Q: The target is a thiol-disulfide isomerase/thioredoxin: MKKLFTLVFIFLIFTSAISQNKFGNPEVDPIQIQKTYEQWSVYNKKIMLSRDFIALDASSKEISKEIFLNQLANGSFIPIQLKSEANIFVYKLFAIQPKTDSSIKATINQIGFDAYKNYKMEGTAFPKFSFKDLSGNLVTNESMKGKIIVIKCWYIHCTPCIREFPQVNKLVEEYKDRKDILFISLAEDSPEQLKTFLARKPLSYVVIPDMKEYMNEALQLNSFPTHFILNKEGMIAKVLPNFESLEMALEKESKL

The starting nanobody is: EVQLQASGGGLVQAGGSLRLSCAASRSDFYIRLMGWYRQAPGKQRELVASISSDGNTIYPDSVKGRFAISRDNAENTVYLQMNSLKPEDTAVYYCNTIDSDLNLFWGQGTQVTVSS

Folding the sequences together gives this model.
Amino acid sequence: MKKLFTLVFIFLIFTSAISQNKFGNPEVDPIQIQKTYEQWSVYNKKIMLSRDFIALDASSKEISKEIFLNQLANGSFIPIQLKSEANIFVYKLFAIQPKTDSSIKATINQIGFDAYKNYKMEGTAFPKFSFKDLSGNLVTNESMKGKIIVIKCWYIHCTPCIREFPQVNKLVEEYKDRKDILFISLAEDSPEQLKTFLARKPLSYVVIPDMKEYMNEALQLNSFPTHFILNKEGMIAKVLPNFESLEMALEKESKL
Amino acid sequence: EVQLQASGGGLVQAGGSLRLSCAASRSDFYIRLMGWYRQAPGKQRELVASISSDGNTIYPDSVKGRFAISRDNAENTVYLQMNSLKPEDTAVYYCNTIDSDLNLFWGQGTQVTVSS
Repeated sequence: MKKLFTLVFIFLIFTSAISQNKFGNPEVDPIQIQKTYEQWSVYNKKIMLSRDFIALDASSKEISKEIFLNQLANGSFIPIQLKSEANIFVYKLFAIQPKTDSSIKATINQIGFDAYKNYKMEGTAFPKFSFKDLSGNLVTNESMKGKIIVIKCWYIHCTPCIREFPQVNKLVEEYKDRKDILFISLAEDSPEQLKTFLARKPLSYVVIPDMKEYMNEALQLNSFPTHFILNKEGMIAKVLPNFESLEMALEKESKL
Repeated sequence: EVQLQASGGGLVQAGGSLRLSCAASRSDFYIRLMGWYRQAPGKQRELVASISSDGNTIYPDSVKGRFAISRDNAENTVYLQMNSLKPEDTAVYYCNTIDSDLNLFWGQGTQVTVSS
């Protein structure tokens, strides 16, 4: 085993430790994927840190999701999925190689921090909420209870937020017969700005204007778009960074 | 699309100080991950500082304690304060940002030259 470290250095594990390799091989070569920022970033979009997954440290030891995300936030590791059975997701930490593009380190530090922060919100109550939508209807923590609440946090100049509109509008249509699901959006912008913008770029969510202070202070958001799913008890079930993660998480929540 | 304009480079004696600035053209500046990088002749571009929207900072050991990144969200500007400058700090300095789709956007570089 120890004498074979040079052979394993070539990224070949033969009999190194069957108990250390009870999971499949990495989906991609950990060294090759780090050759450029573009190669890494394209692959990393496939990683969904919001999902349920088996988390492994760099030594293939199982660790908690909280520890895994915190180690990503230190900026010394990237996550790679290991091959596994269908519907079982295994993510392992791989060390960032010397002389890689340092943008990878800065970016995974931010991704890890955001994912950790989002994870720590799960199981907590949604902060006090009492605001009117663009039609003047009041939305409160009490009026949201008994429903699954899907929340989109956005602002008019957020290009990736606006890019999601066709997909989230389709999601609303998909769930239109579910009277126990409510789709609301929290928008930074004023009612006047939103009415002008939404006339050109429709959003099928209920729109709550003037949410900059609430999103910054009560939700402590540092990334947009951000999506929330609240369960019927008003607790945060998931905090999600994109539409693909939202769609998957809502499908699961809708079946509970 | 974000546009970045870096400025403040120049010639300075070893032990001196210099402050770089990078103005961003977007109103969403306050939520962006911002960074300063440098590239010396014949070397790869390397991170010298990054600052998150929450104000969390990263520095490599080569500049830690000498360089400080800060941001002014009212002016859409990120700064790099460089103190105790060494000839090894001579490079072209770039600012960048990274969007939520992981796309990189770079400003034009500014030359910093530290004479012995």

How does it sit?

A: Nothing is measured in a lab; every structure and every verdict on the interface is a computer prediction. Numbering runs sequentially along each chain. The nanobody's CDR1 lies against target Y155 and F224, and CDR2 against N109, K117 and N222. CDR3 reaches target Y37, S41, K45, T107, I111 and R163, while the framework meets target S102 and S103.

Q: What does L102→K + L104→I do in CDR3? L102 packs against target S41 and I111, with a backbone hydrogen bond to target Y37. L104 touches target Y37 and S103.

A: The mutant scores below the start. K102 keeps the backbone bond and the I111 contact but loses S41, and I104 touches only target Y37. A new positive charge near target K45 or a poorer fit at 104 could be responsible.

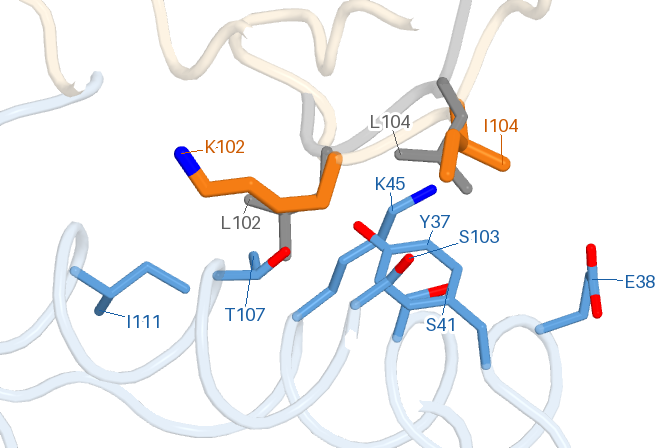
L102→K + L104→I near target Y37, S41 and I111, with old side chains gray, new ones orange and target residues blue. Each close-up shows one of several predicted models, with close polar atoms joined by dashes; the discussion ignores those that don't recur across predictions.

Q: And D54→L in CDR2? The aspartate forms a salt bridge with target K117 and a hydrogen bond to N222.

A: That is predicted to be beneficial, and it becomes the best design so far. Leucine gives up both polar bonds and rests against target F113 and N222. The salt bridge may not repay the cost of holding a charge beside a partly nonpolar surface.

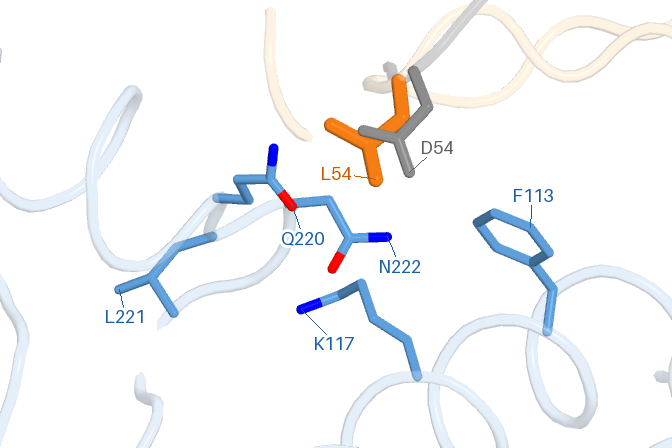
D54→L with target F113, K117 and N222.

Q: What about D101→K + L104→V? D101 pairs with target R163 and bonds to K45 through its backbone, while L104 touches target Y37.

A: The pair is predicted to destabilize the complex and is dropped. V104 still reaches target Y37, but K101 puts a positive charge beside R163, and binder L102 loses a contact with K45. Repulsion is a plausible cause, though the valine may contribute.

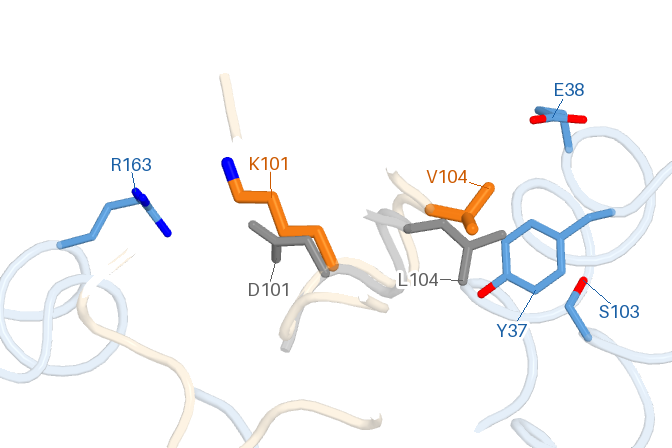
D101→K + L104→V with target Y37 and R163.

Q: How does L104→Y fare alone, replacing that leucine against target Y37?

A: It scores below the best design so far. Tyrosine keeps the contact and hydrogen-bonds to target S103, but the pose shifts. Binder S53 gains bonds to target Q110, while the framework loses its backbone bond to S102 and its packing on S103. The ring probably needs more room than the original pose allows.

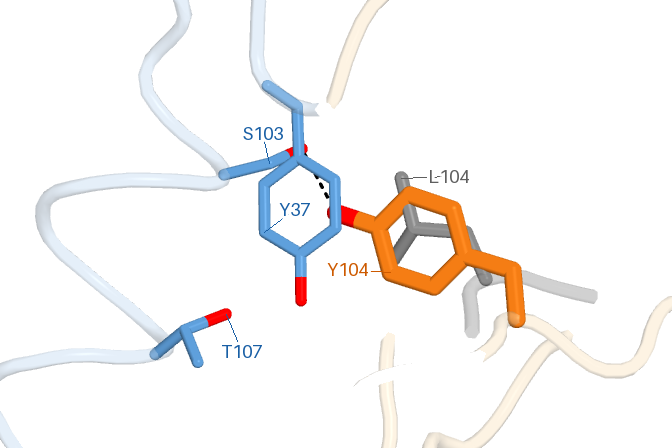
L104→Y with target Y37, S103 and T107.

Q: What happens with I58→L, where the CDR2 isoleucine rests on target N109?

A: This change is predicted to stabilize the complex and is carried forward with L54. Leucine touches target K105 as well as N109, perhaps because branching farther from the backbone suits this helix face. CDR1 also gains contacts with target Y155, H157 and K212, so the benefit may not be purely local.

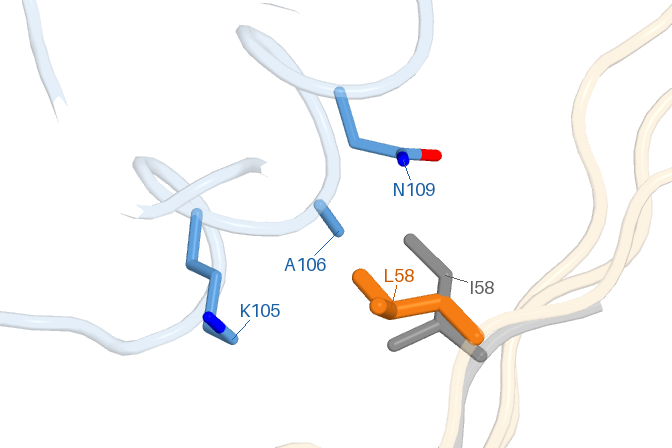
I58→L with target K105, A106 and N109.

Q: And N56→R + S100→N? N56 in CDR2 only grazes target N109, and S100 in CDR3 hydrogen-bonds to the backbone of target F224.

A: The mutant scores above the best design so far and replaces it. R56 hydrogen-bonds to target N109 and Q110 and lies against F113, while N100 keeps the F224 bond. Binder R32 gains a salt bridge with target D114, although CDR1 loses contacts with Y155 and H157. Arginine's reach and polar tip seem well suited here, but this mutant cannot separate the two changes.

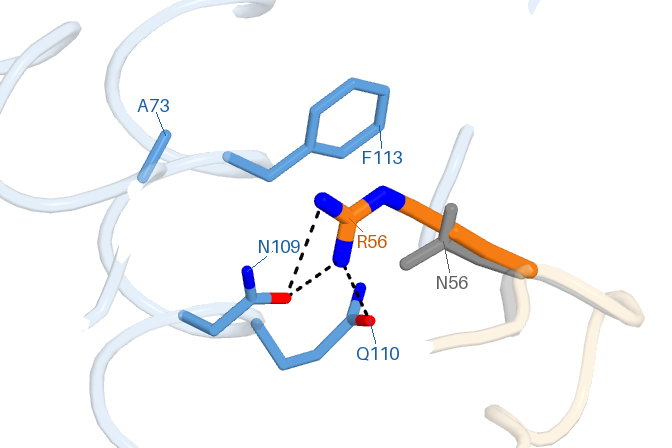
N56→R with target N109, Q110 and F113, the old binder overlaid on the new pose.

Q: What does L54→N do? The leucine now packs only against target N222.

A: It is predicted to be neutral, so leucine stays. Asparagine keeps that packing and adds a hydrogen bond to N222, and neighboring binder S53 bonds to the same residue's backbone. These bonds may simply replace ones otherwise made with water.

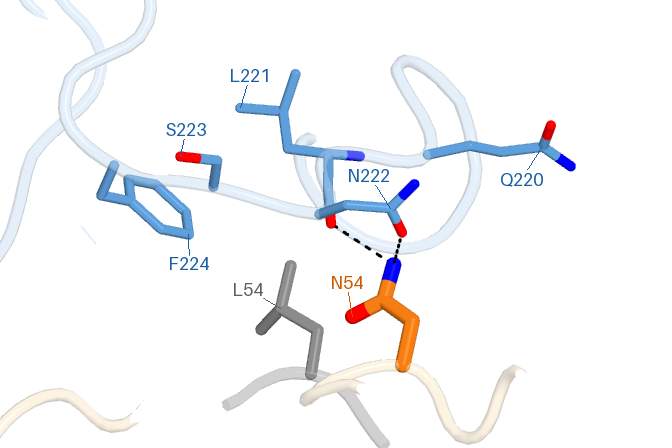
L54→N with target L221, N222 and S223.

Q: How about I98→W + N100→E in CDR3? I98 sits against target Y37 and T107, and N100 bonds to the F224 backbone.

A: Together they are predicted to be strongly deleterious. W98 touches target A106 and bonds to T107 but leaves Y37. E100 trades F224 for Y155 and P160, and binder D101 loses its backbone bond to target K45. Either the bulky ring or the new charge could be displacing the loop.

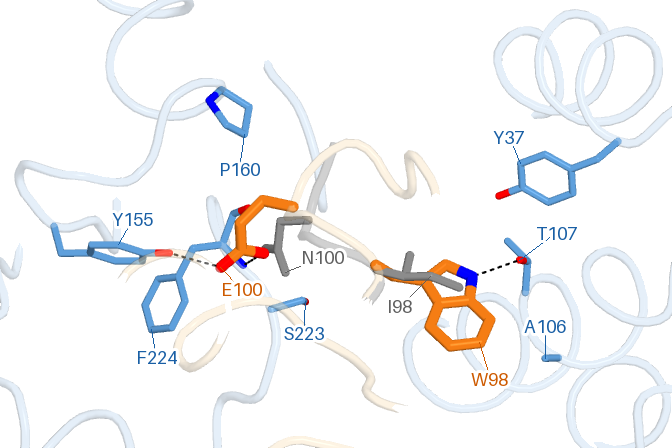
I98→W + N100→E with target Y37, T107, Y155 and F224, the old binder overlaid on the new pose.

Q: And L54→S, again replacing the leucine against target N222?

A: It scores level with the best design so far, which keeps leucine. Serine both touches N222 and hydrogen-bonds to it. Since three uncharged residues do about equally well, the earlier gain probably owes more to removing aspartate than to leucine's packing.

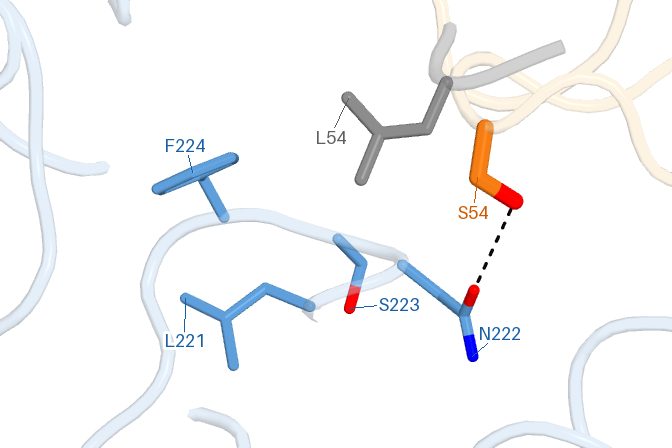
L54→S with target N222 and S223.

Q: What about R56→S? The arginine bonds to target N109 and Q110 and rests on F113.

A: A large destabilization of the complex is predicted, so arginine stays. Serine still touches F113 but makes neither hydrogen bond, presumably because it is too short. Binder Q44 also loses its packing on target K99. This single change supports R56 as an important part of the interface.

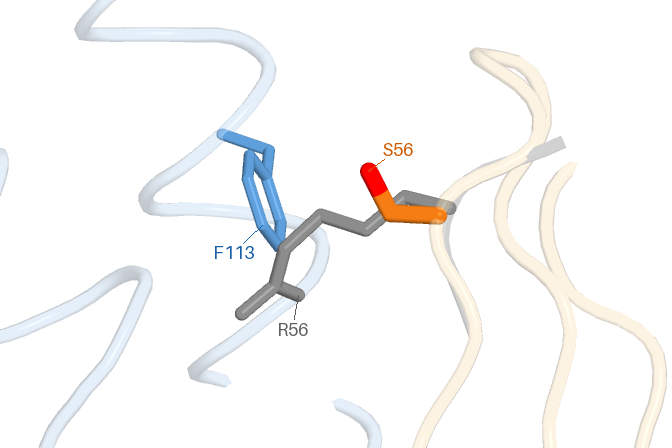
R56→S with target F113, the old binder overlaid on the new pose.

Q: How does Y30→E fare in CDR1? The tyrosine lies on target P160 and bonds to the F224 backbone.

A: The predicted effect is neutral, and tyrosine is retained. Glutamate keeps the P160 contact and loses the F224 bond, while binder D28 gains a backbone bond to target T159. That may compensate, or the ring may contribute little.

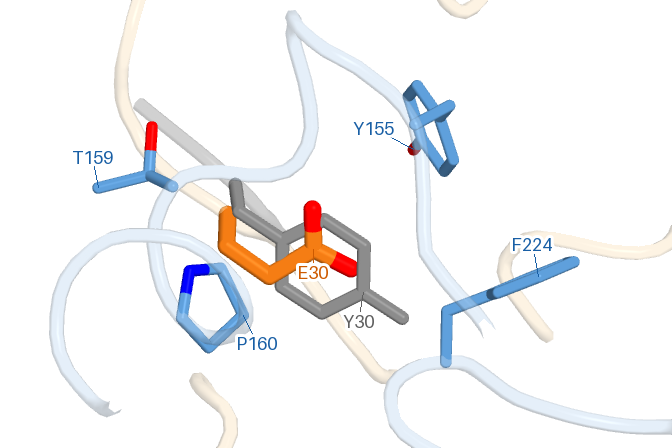
Y30→E with target T159, P160 and F224.

Q: And D101→Y, at the aspartate that pairs with target R163 and bonds through its backbone to K45?

A: The mutant scores far below the best design so far. Tyrosine packs against target P160, E164 and N242 and hydrogen-bonds to E164 and the F243 backbone, but both original interactions disappear. As with lysine here, losing the acidic partner for R163 is a likely cause, and the added contacts do not make up for it.

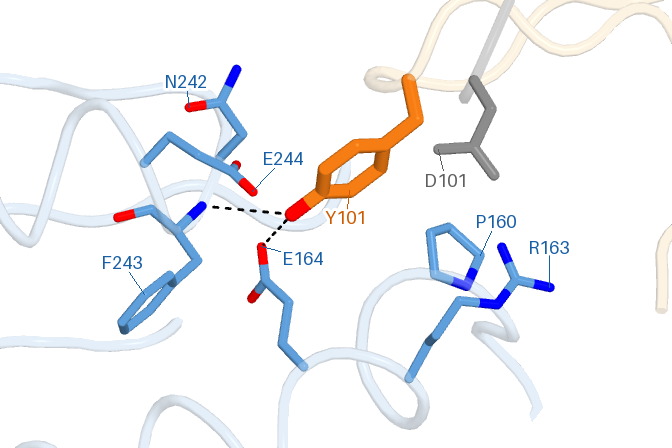
D101→Y with target P160, R163, E164 and F243.

Q: What does L104→W do to the leucine's spot against target Y37?

A: It is predicted to destabilize the complex greatly. Tryptophan bonds to target Y37 and packs against it and S103. Elsewhere, binder R32 loses its salt bridge with target D114, and packing on A106 and K99 goes too. Like tyrosine, this large ring seems to fit only by disturbing other parts of the interface.

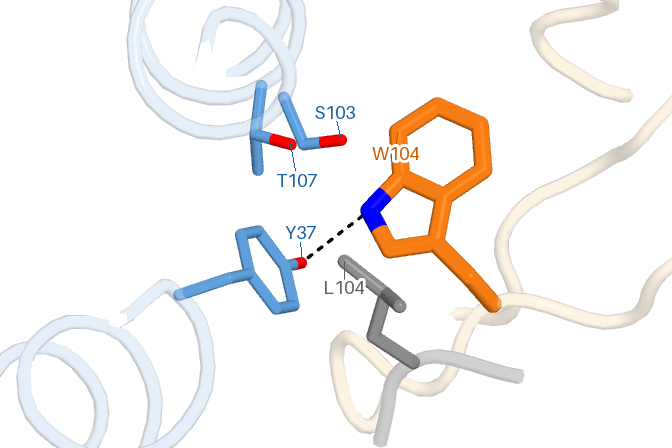
L104→W with target Y37, S103 and T107.

Q: And L102→G? The leucine touches target S41, K45 and I111, and its backbone bonds to target Y37.

A: The prediction is essentially unchanged, so leucine remains. Glycine loses the packing but keeps the backbone bond and adds another to S41. The main chain may matter more than the side chain here, which suggests that lost leucine packing alone does not explain the L102→K + L104→I result.

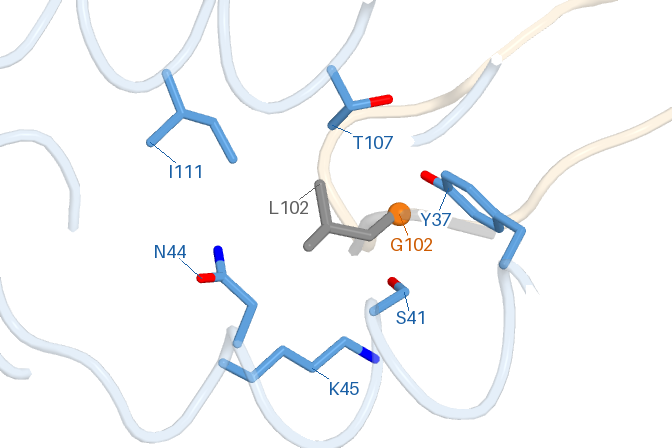
L102→G with target Y37, S41, K45 and I111.

Q: Which design is best overall?

A: The one carrying D54→L + N56→R + I58→L + S100→N. It scores far above the start, with a confidently predicted interface. Its sequence is: EVQLQASGGGLVQAGGSLRLSCAASRSDFYIRLMGWYRQAPGKQRELVASISSLGRTLYPDSVKGRFAISRDNAENTVYLQMNSLKPEDTAVYYCNTIDNDLNLFWGQGTQVTVSS

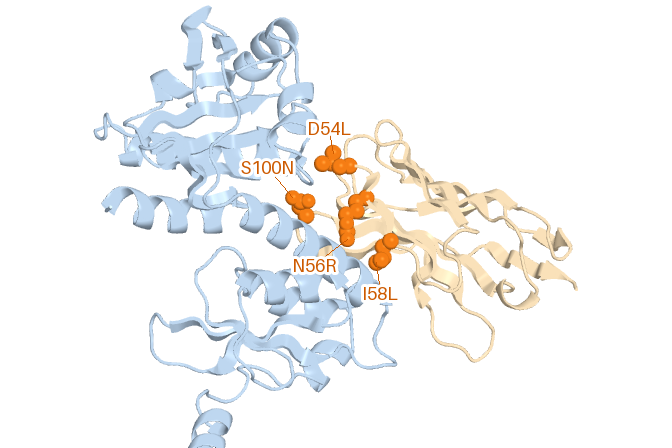
The final complex, with the target pale blue, the binder pale orange and side chains that differ from the start as orange spheres.

Q: What does this target want from a binder?

A: The predictions favor a long hydrogen-bonding side chain, arginine, at binder position 56 to span target N109, Q110 and F113, and an aspartate at 101 facing target R163. They favor leucine at 58 against the target helix bearing N109, and leucine at 104 against target Y37.

Binder position 54 does best uncharged, whether leucine, asparagine or serine. Position 30 tolerates glutamate, and 102 tolerates glycine with its backbone bond intact. I98 and N100 are reasonable to keep, though neither is changed alone.

The predictions argue against large aromatics at 101 or 104, a short side chain at 56 and, less firmly, a positive charge facing target R163. New local contacts do not appear to pay when they cost the interactions that hold the rest of the nanobody in place.